A helical minibinder against a bacterial DUF5666 domain-containing protein

The binder covered a surface of this bacterial DUF5666 domain-containing protein built from strands, a short helix and nearby loops. It offered exposed backbone, several charged side chains and small hydrophobic patches. All structures and outcomes here are computational predictions, untested by experiment.

Target sequence: MKMILWLMALLNVANVHAVVDRKCYVELANDTYVVIQGTIKDSQSAEIVFQKKGFELNGQLLMVKRVIECQPTEQTFNLEAAQRQEILQPR

Starting binder sequence: SFFMRIAIALDQIKRKIDLAENDYNEMLDEAKAKGDKKTEKFAKKLVDMALLIQMIIQIARKLVIKRDPKGVLKDLKKLTQNIKDFIAEAN

This is the structural model for those sequences.
Amino acid sequence: MKMILWLMALLNVANVHAVVDRKCYVELANDTYVVIQGTIKDSQSAEIVFQKKGFELNGQLLMVKRVIECQPTEQTFNLEAAQRQEILQPR
Amino acid sequence: SFFMRIAIALDQIKRKIDLAENDYNEMLDEAKAKGDKKTEKFAKKLVDMALLIQMIIQIARKLVIKRDPKGVLKDLKKLTQNIKDFIAEAN
């Protein structure tokens, strides 16, 4: 019940800004590397926003320790390690 | 198909949650800068709830993509324990 109310409150946030999709190659708190995708306002820095994100791995919540490279979702990463991780990682 | 429609719905919810999380993080940062402890505590709770919902969405996407209900259940049980620990640390 309480979780449902918080979900509904979060879903009622109205967005009047243009939004863009970004992907970032990041280091998680357990020293693993992943690609995270997310939606931000076009006025926001992906690096700043993604620094505060988390990622689920095998039931564990792992917070982002360091953002390495962000790109628009449709663009190829510059770093080869990021390119390999994006290919390897399930969508 | 049925699973594709669920995946699309999960992606739409995630986009809304991403934007809400970003707004609440801005509220949190502003409250910290002003020394407004009541707003800071409130914004932190909203950020934590948004984060937990995103982790649940990631696990739900695993069911749709991998169709592995035993693995998904294992991840959910582990996440439930991690959520309890995360909330305790945040308070």

The binder's first helix lay along the target strand from Gln37 to Lys41 and beside target Lys52 and Lys53. Its second and third helices covered the target hairpin from Gly54 to Met63. Each design was made from, and compared with, the working design, meaning the best so far and initially the starting binder. Below, substituted residues are the binder's, and the partners they touched are the target's.

Design 1 combined p.Asp18Tyr, p.Tyr24Leu and p.Asn25Asp. Asp18 had hydrogen-bonded to the Thr39 backbone and paired with Lys53, Tyr24 had no steady partner, and Asn25 lay against Lys52. The modelled interface deteriorated sharply. Tyr18 rested on Gly38, Thr39 and Lys53 without the aspartate's polar bonds, and binder Lys14 let go of Gln37. Asp25 paired with Lys53, which apparently could not make up for the lost backbone bonds.

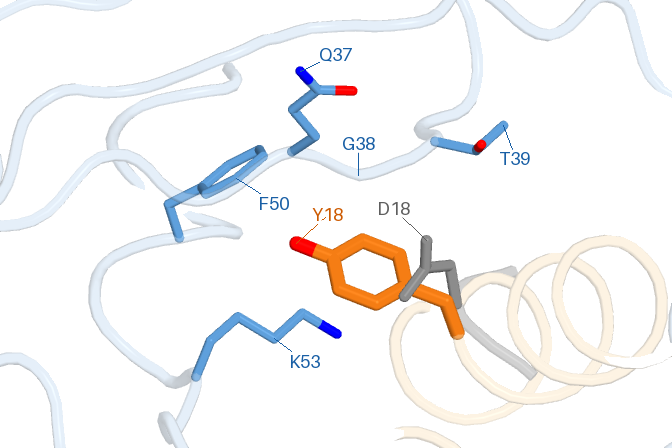
The p.Asp18Tyr site, with the old side chain gray, the new one orange, and target residues including Thr39 and Lys53 blue. The close-ups each come from a single predicted structure, whose polar contacts are dashed; the description keeps to bonds found in a majority of the models.

Design 2 carried p.Gln54Asn and p.Lys66Ala. Gln54 had only grazed Lys53, and Lys66 had no stable contact. Performance in silico was essentially unchanged. Neither new residue engaged the target, suggesting that both positions were peripheral.

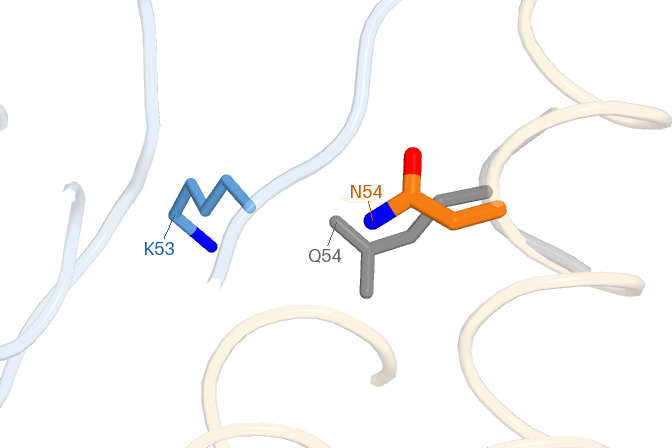
The p.Gln54Asn site beside target Lys53.

Design 3 brought together p.Arg15Leu, p.Asn25Tyr and p.Lys78Asn. Arg15 had formed a salt bridge with Asp21 and leaned on Thr39, while Asn25 touched Lys52 and Lys78 touched Gly59. It underperformed badly in silico. Tyr25 and Asn78 gained backbone hydrogen bonds to Lys52 and Asn58 respectively, but Leu15 kept only Thr39, and binder Glu26 lost its bond to Gln44. Leaving Asp21 without its countercharge was a likely cost.

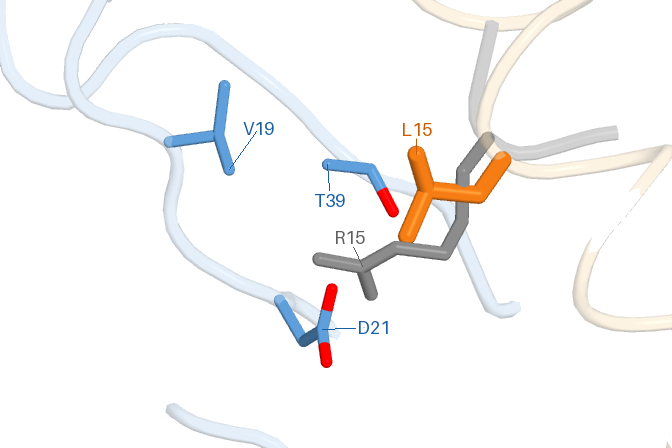
The p.Arg15Leu site with target Val19, Asp21 and Thr39.

In design 4, p.Lys14Ser and p.Met55His replaced a lysine bonded to the Gln37 backbone and a methionine spread over target Gly54, Phe55, Glu56 and Leu61. A large deterioration of the modelled interface followed. Ser14 fell short of the target, while His55 kept Glu56 and Leu61 and bonded to the Gly59 backbone. Both the missing strand bond and the reduced hairpin packing may have mattered.

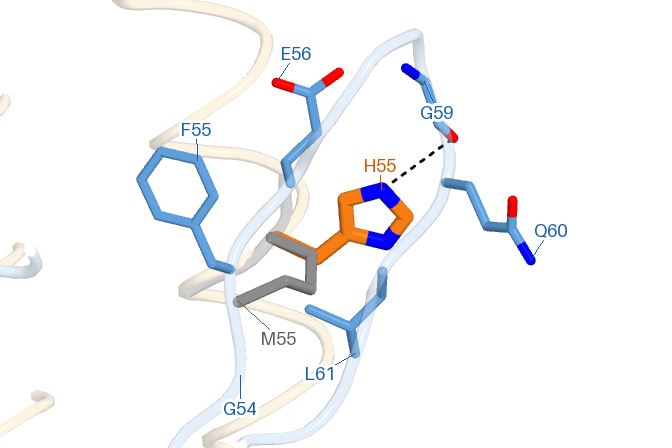
The p.Met55His site with target Glu56, Gly59 and Leu61.

Design 5 introduced p.Leu19Lys, p.Glu21Arg and p.Asp23Leu. Leu19 had nestled against Val19, Thr39 and Ile40, while Glu21 paired with Lys53 and Asp23 with Lys41. This design underperformed severely in silico and could not be placed reliably on the target. Plausibly, a charge on the hydrophobic patch and the loss of acids facing the lysines spoiled the first helix's fit.

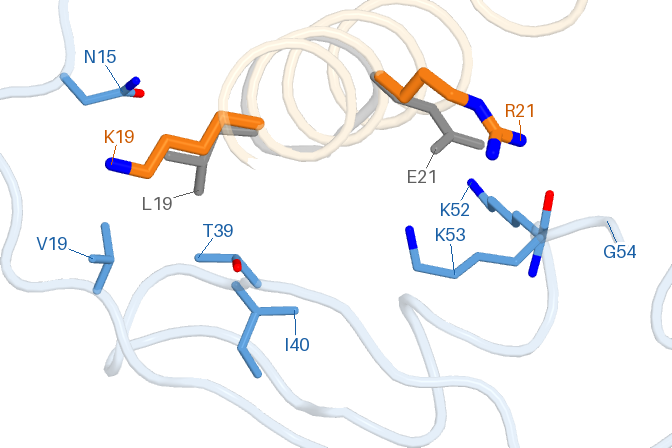
The p.Leu19Lys and p.Glu21Arg sites, overlaid on the earlier pose, with target Val19, Ile40 and Lys53.

Design 6 paired p.Arg61Gln with p.Phe86Met. Arg61 had bonded to the Arg91 backbone, and Phe86 had touched target Leu61. The modelled interface held level. Gln61 made no lasting contact, so that bond seemed dispensable, and Met86 took over the nonpolar contact with Leu61.

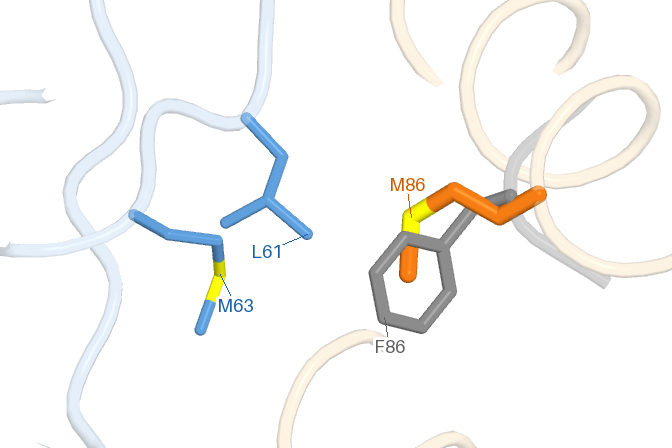
The p.Phe86Met site with target Leu61 and Met63.

Design 7 comprised p.Asp18Tyr, p.Asn25Gln and p.Gln58Met. Asp18 had held the Thr39 backbone and Lys53, Asn25 had touched Lys52, and Gln58 had bonded to the Glu56 backbone. It underperformed by a wide margin in silico. Gln25 stayed on Lys52, but Tyr18 again traded polar bonds for packing, binder Lys14 again lost Gln37, and Met58 only brushed Glu56. Bulk appeared a poor replacement for hydrogen bonds to exposed backbone.

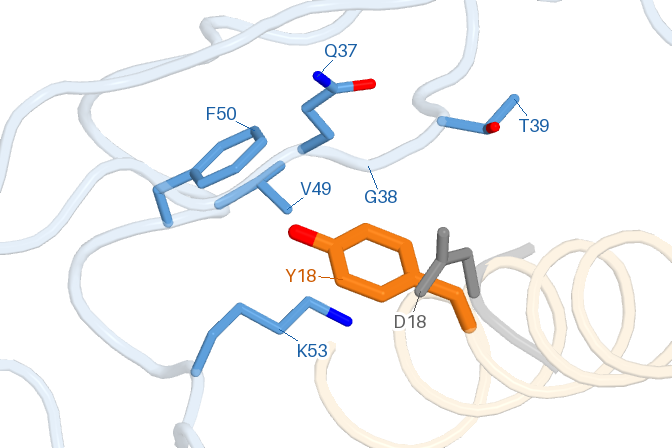
The p.Asp18Tyr site with target Gly38, Thr39, Phe50 and Lys53.

In design 8, p.Asp23Tyr and p.Asn25Glu altered the salt-bridge partner of Lys41 and a neighbor of Lys52. The result in silico was about the same. Glu25 remained against Lys52, while Tyr23 met Val13, and binder Ala20 and Tyr24 also reached the target's N-terminal segment. These gains may have offset the lost salt bridge and some lost hairpin packing.

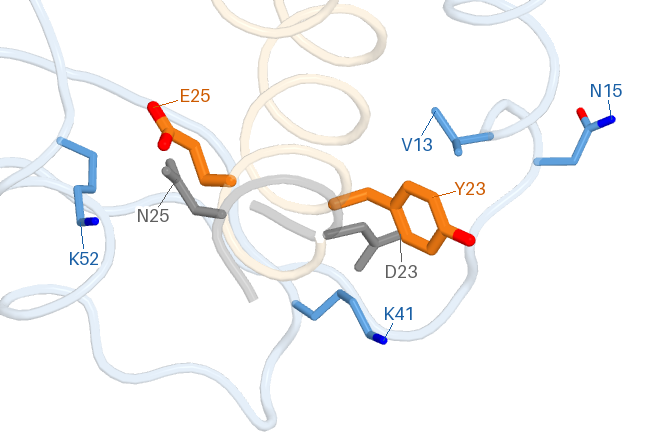
The p.Asp23Tyr and p.Asn25Glu sites with target Val13, Lys41 and Lys52.

Design 9 contained p.Gln58Phe, p.Ile59Leu and p.Phe86Ile. Gln58 had bonded to the backbone of Glu56, Ile59 had rested on that residue, and Phe86 on Leu61. The modelled interface deteriorated. Phe58 lay against Glu56, but its ring could not supply the hydrogen bond, and Leu59 and Ile86 lost touch with the target. A looser hold on the hairpin was the probable cause.

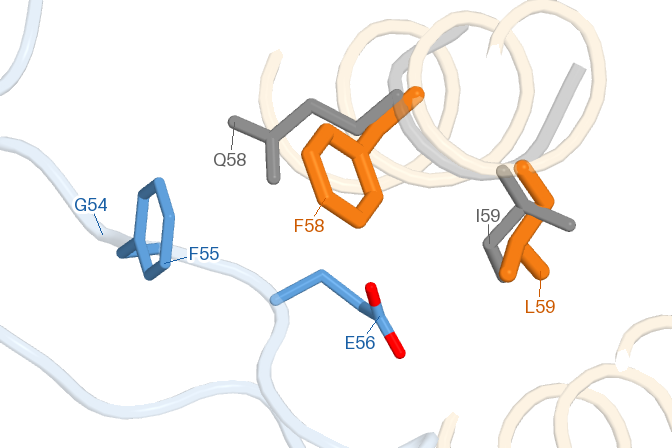
The p.Gln58Phe and p.Ile59Leu sites with target Gly54, Phe55 and Glu56.

Design 10 carried p.Lys16Ala, p.Ala50Ser and p.Met55Phe. Of the old residues, only Met55 had steady contacts, across the hairpin. The design underperformed in silico. Binder Phe55 kept Glu56 and Leu61 but not target Gly54 and Phe55, and binder Leu79 lost its backbone bond to Gly59. The ring may have fitted this pose poorly, though the other substitutions could have affected the helices.

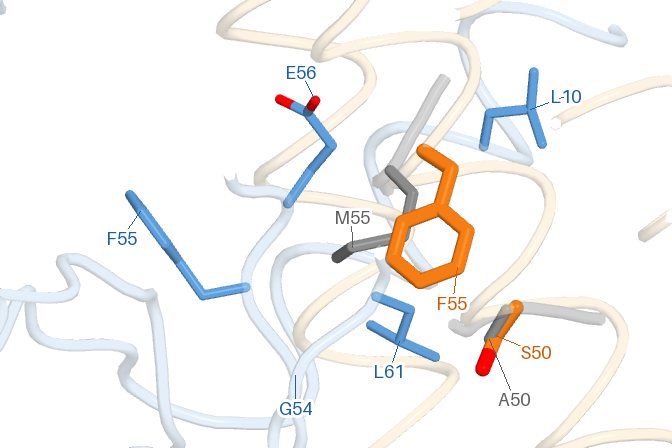
The p.Met55Phe and p.Ala50Ser sites with target Leu10, Glu56 and Leu61.

In design 11, p.Lys14Thr and p.Lys78Asn replaced the lysines that met the Gln37 backbone and Gly59. Here the modelled interface deteriorated too. Asn78 kept Gly59 and bonded to the Asn58 backbone, whereas Thr14 found no partner. As in design 4, position 14 seemed to need lysine's reach, although it never changed alone.

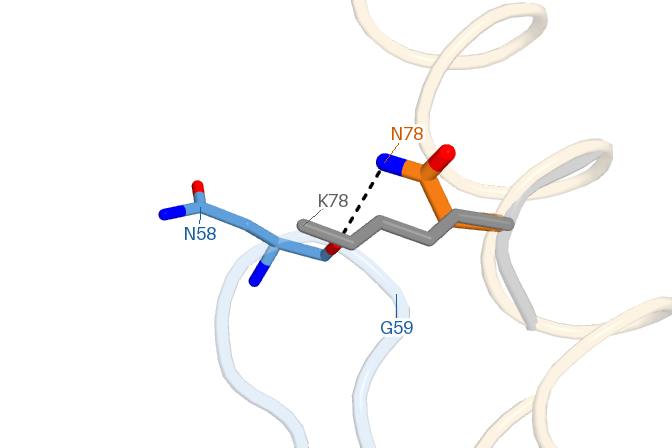
The p.Lys78Asn site with target Asn58 and Gly59.

Design 12 joined p.Leu19Ile, on the patch around target Val19, to p.Lys62Tyr, at a salt bridge with Glu56. It underperformed the working design in silico. Ile19 kept the patch and added Asn15 and Lys41, while Tyr62 lay against Arg91. Losing the countercharge to Glu56 was a plausible cause, as was isoleucine's poorer fit in a helix.

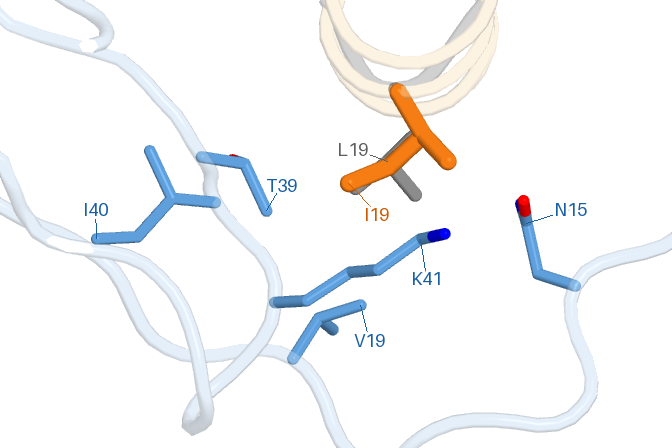
The p.Leu19Ile site with target Val19, Thr39 and Ile40.

Design 13 introduced p.Ile13Glu, p.Ala20Phe and p.Lys78Leu. Only Lys78 had a steady partner, Gly59. The modelled interface deteriorated. Leu78 still touched Gly59, and the other two stayed clear of the target. Some packing on target Gly54 and Leu61 disappeared, but the contacts gave no clear explanation.

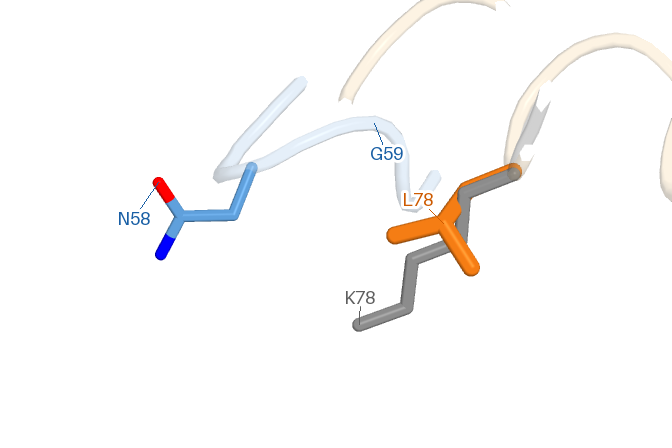
The p.Lys78Leu site with target Asn58 and Gly59.

Design 14 combined p.Met55Phe and p.Asp75Tyr. Met55 had spanned the hairpin, and Asp75 had touched Asn58 and Gly59 while sitting near the like charge of Glu56. It outperformed in silico and became the working design. The pose shifted, with binder Phe55 covering Glu56, Gly59, Gln60 and Leu61, Tyr75 making no steady contact, and binder Ile83 and Ile87 reaching the target's N-terminal segment. Since phenylalanine had also appeared in design 10, relief of the repulsion may have helped, or let the ring settle differently.

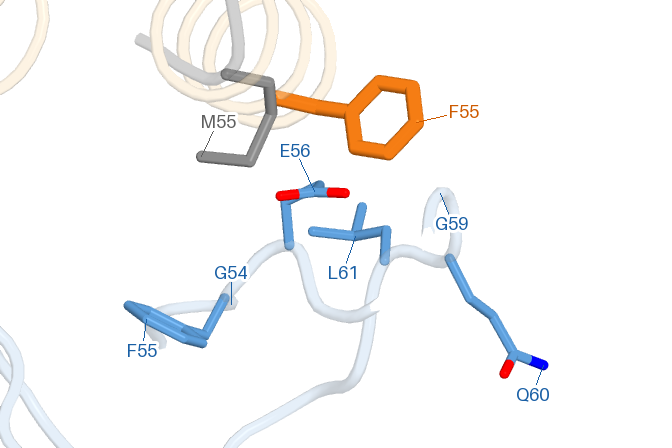
The p.Met55Phe site with target Glu56, Gly59, Gln60 and Leu61.

Design 15 added p.Lys16Pro, p.Leu51Val and p.Arg61Gln. In the shifted pose, Lys16 had bonded to the Leu11 backbone, Leu51 touched Met63, and Arg61 sat near the similarly charged Arg91. The modelled interface improved, and all three were carried forward. Pro16 had no partner, Val51 moved onto target Leu61, Gln61 only skimmed Arg91, and binder Asn22 gained a bond to Lys53. Reduced repulsion was a possible reason. The contacts did not explain how a helix-straining proline was accommodated.

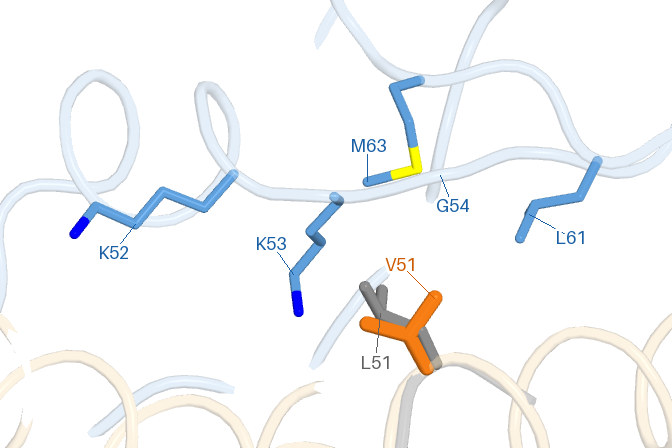
The p.Leu51Val site with target Leu61 and Met63.

Design 16 made the substitutions p.Val51Leu, p.Gln54Asn and p.Lys66Ala. Val51 had touched target Leu61, and the others had no regular partners. This design outperformed in silico and took over as the working design. Leu51 returned to Met63, and binder Gln58 gained a bond to the Gly54 backbone, though binder Asp18 lost its salt bridge. Asn54 and Ala66 made no contacts and had been neutral in design 2, so the leucine may have helped, but the background had also changed.

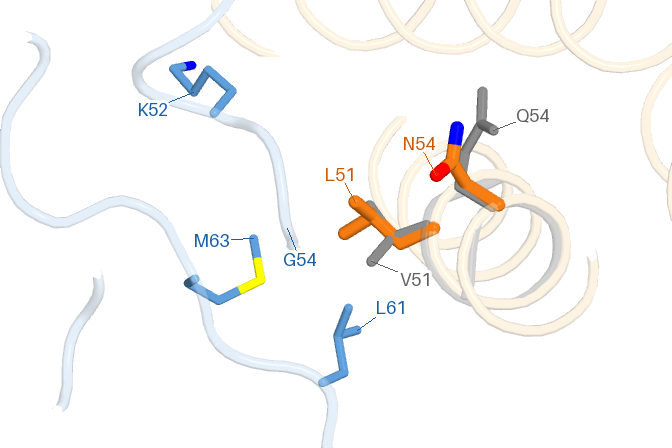
The p.Val51Leu and p.Gln54Asn sites with target Gly54, Leu61 and Met63.

In design 17, p.Gln12Arg changed a residue with no steady contact, and p.Phe55Lys replaced the ring covering the hairpin. The modelled interface neither improved nor deteriorated appreciably, and the working design stood. Lys55 lay along Glu56 and Leu61 and bonded to the Gly59 backbone. Its long chain and polar tip apparently stood in for the ring, arguing against a strict need for an aromatic.

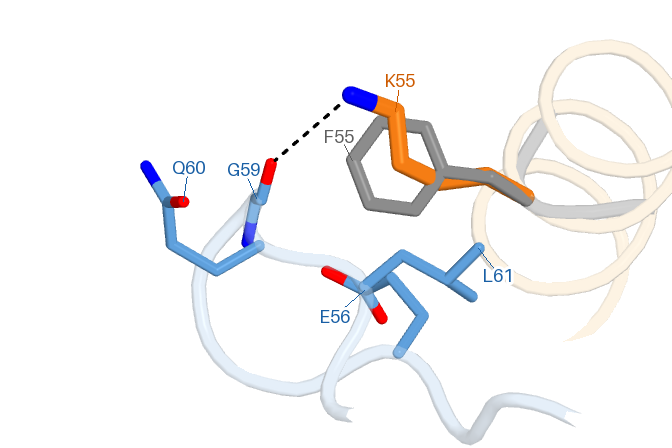
The p.Phe55Lys site with target Glu56, Gly59 and Leu61, the old binder overlaid on the new pose.

Design 18 paired p.Leu19Phe with p.Ile65Met. Leu19 had contacted Val19, Thr39 and Ile40, and Ile65 had rested on Pro90. It underperformed in silico. Met65 kept Pro90, but Phe19 lost Ile40, suggesting that leucine matched the shape of this small patch better.

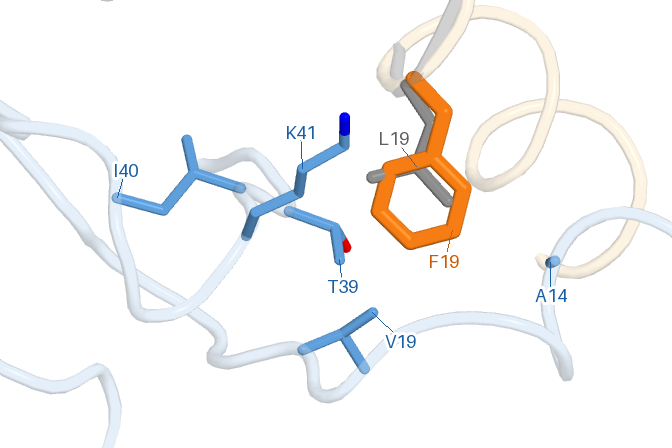
The p.Leu19Phe site with target Val19, Thr39 and Ile40, the old binder overlaid on the new pose.

Design 19 carried p.Ile6Thr, p.Phe55Met and p.Tyr75Asp. Binder Phe55 had covered the hairpin, while Ile6 and Tyr75 lacked steady partners. The modelled interface deteriorated greatly. The pose shifted, Met55 and Asp75 resumed their original contacts, and binder Glu21 lost its salt bridge to Lys53. With position 55 having tolerated lysine, renewed repulsion between Asp75 and Glu56 was a reasonable suspect, although no design isolated it.

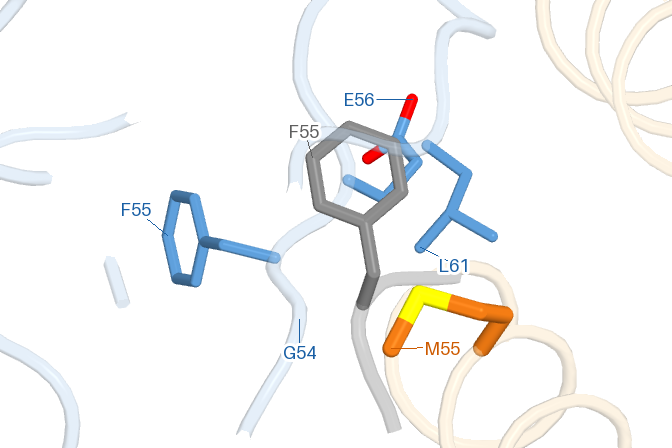
The p.Phe55Met site with target Gly54, Phe55, Glu56 and Leu61, the old binder overlaid on the new pose.

The best overall was design 16, which far outperformed the starting binder in silico and had a confidently predicted interface. It retained p.Lys16Pro, p.Gln54Asn, p.Met55Phe, p.Arg61Gln, p.Lys66Ala and p.Asp75Tyr.

Final binder sequence: SFFMRIAIALDQIKRPIDLAENDYNEMLDEAKAKGDKKTEKFAKKLVDMALLINFIIQIAQKLVIARDPKGVLKYLKKLTQNIKDFIAEAN

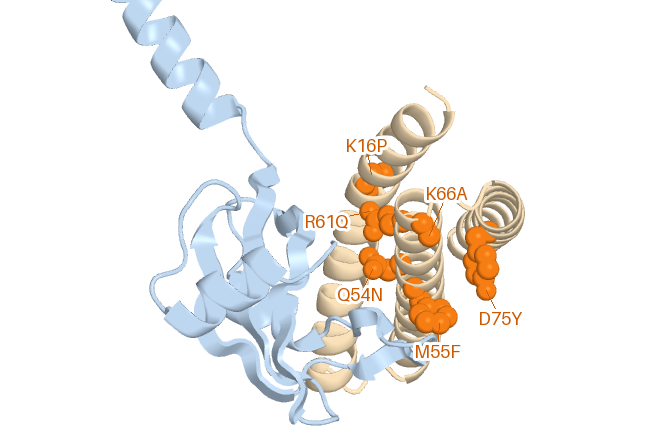
The final complex, with the target pale blue, the binder pale orange, and side chains that differ from the start as orange spheres.

The predictions favored a first helix that satisfied the target's exposed backbone, with binder Lys14 bonding to Gln37 and binder Asp18 and Asn22 to Thr39. They favored leucine at binder position 19 on the hydrophobic patch, surrounded by complementary charges: binder Arg15 for target Asp21, and binder Glu21 and Asp29 for target Lys53 and Lys52. The acid at binder position 23 appeared replaceable.

Over the hairpin, they favored binder Leu51 against Met63, phenylalanine or lysine at position 55 across Glu56 and Leu61, glutamine at 58 for backbone hydrogen bonds, and Ile59 and Lys62 around target Glu56. Because substitutions came in groups, these preferences remained inferences. On that evidence, the things to avoid were short side chains at binder position 14, bulky replacements for the backbone-bonding residues at 18 and 58, a charge or ring at 19, and like charges facing each other, especially an acid at 75 beside target Glu56.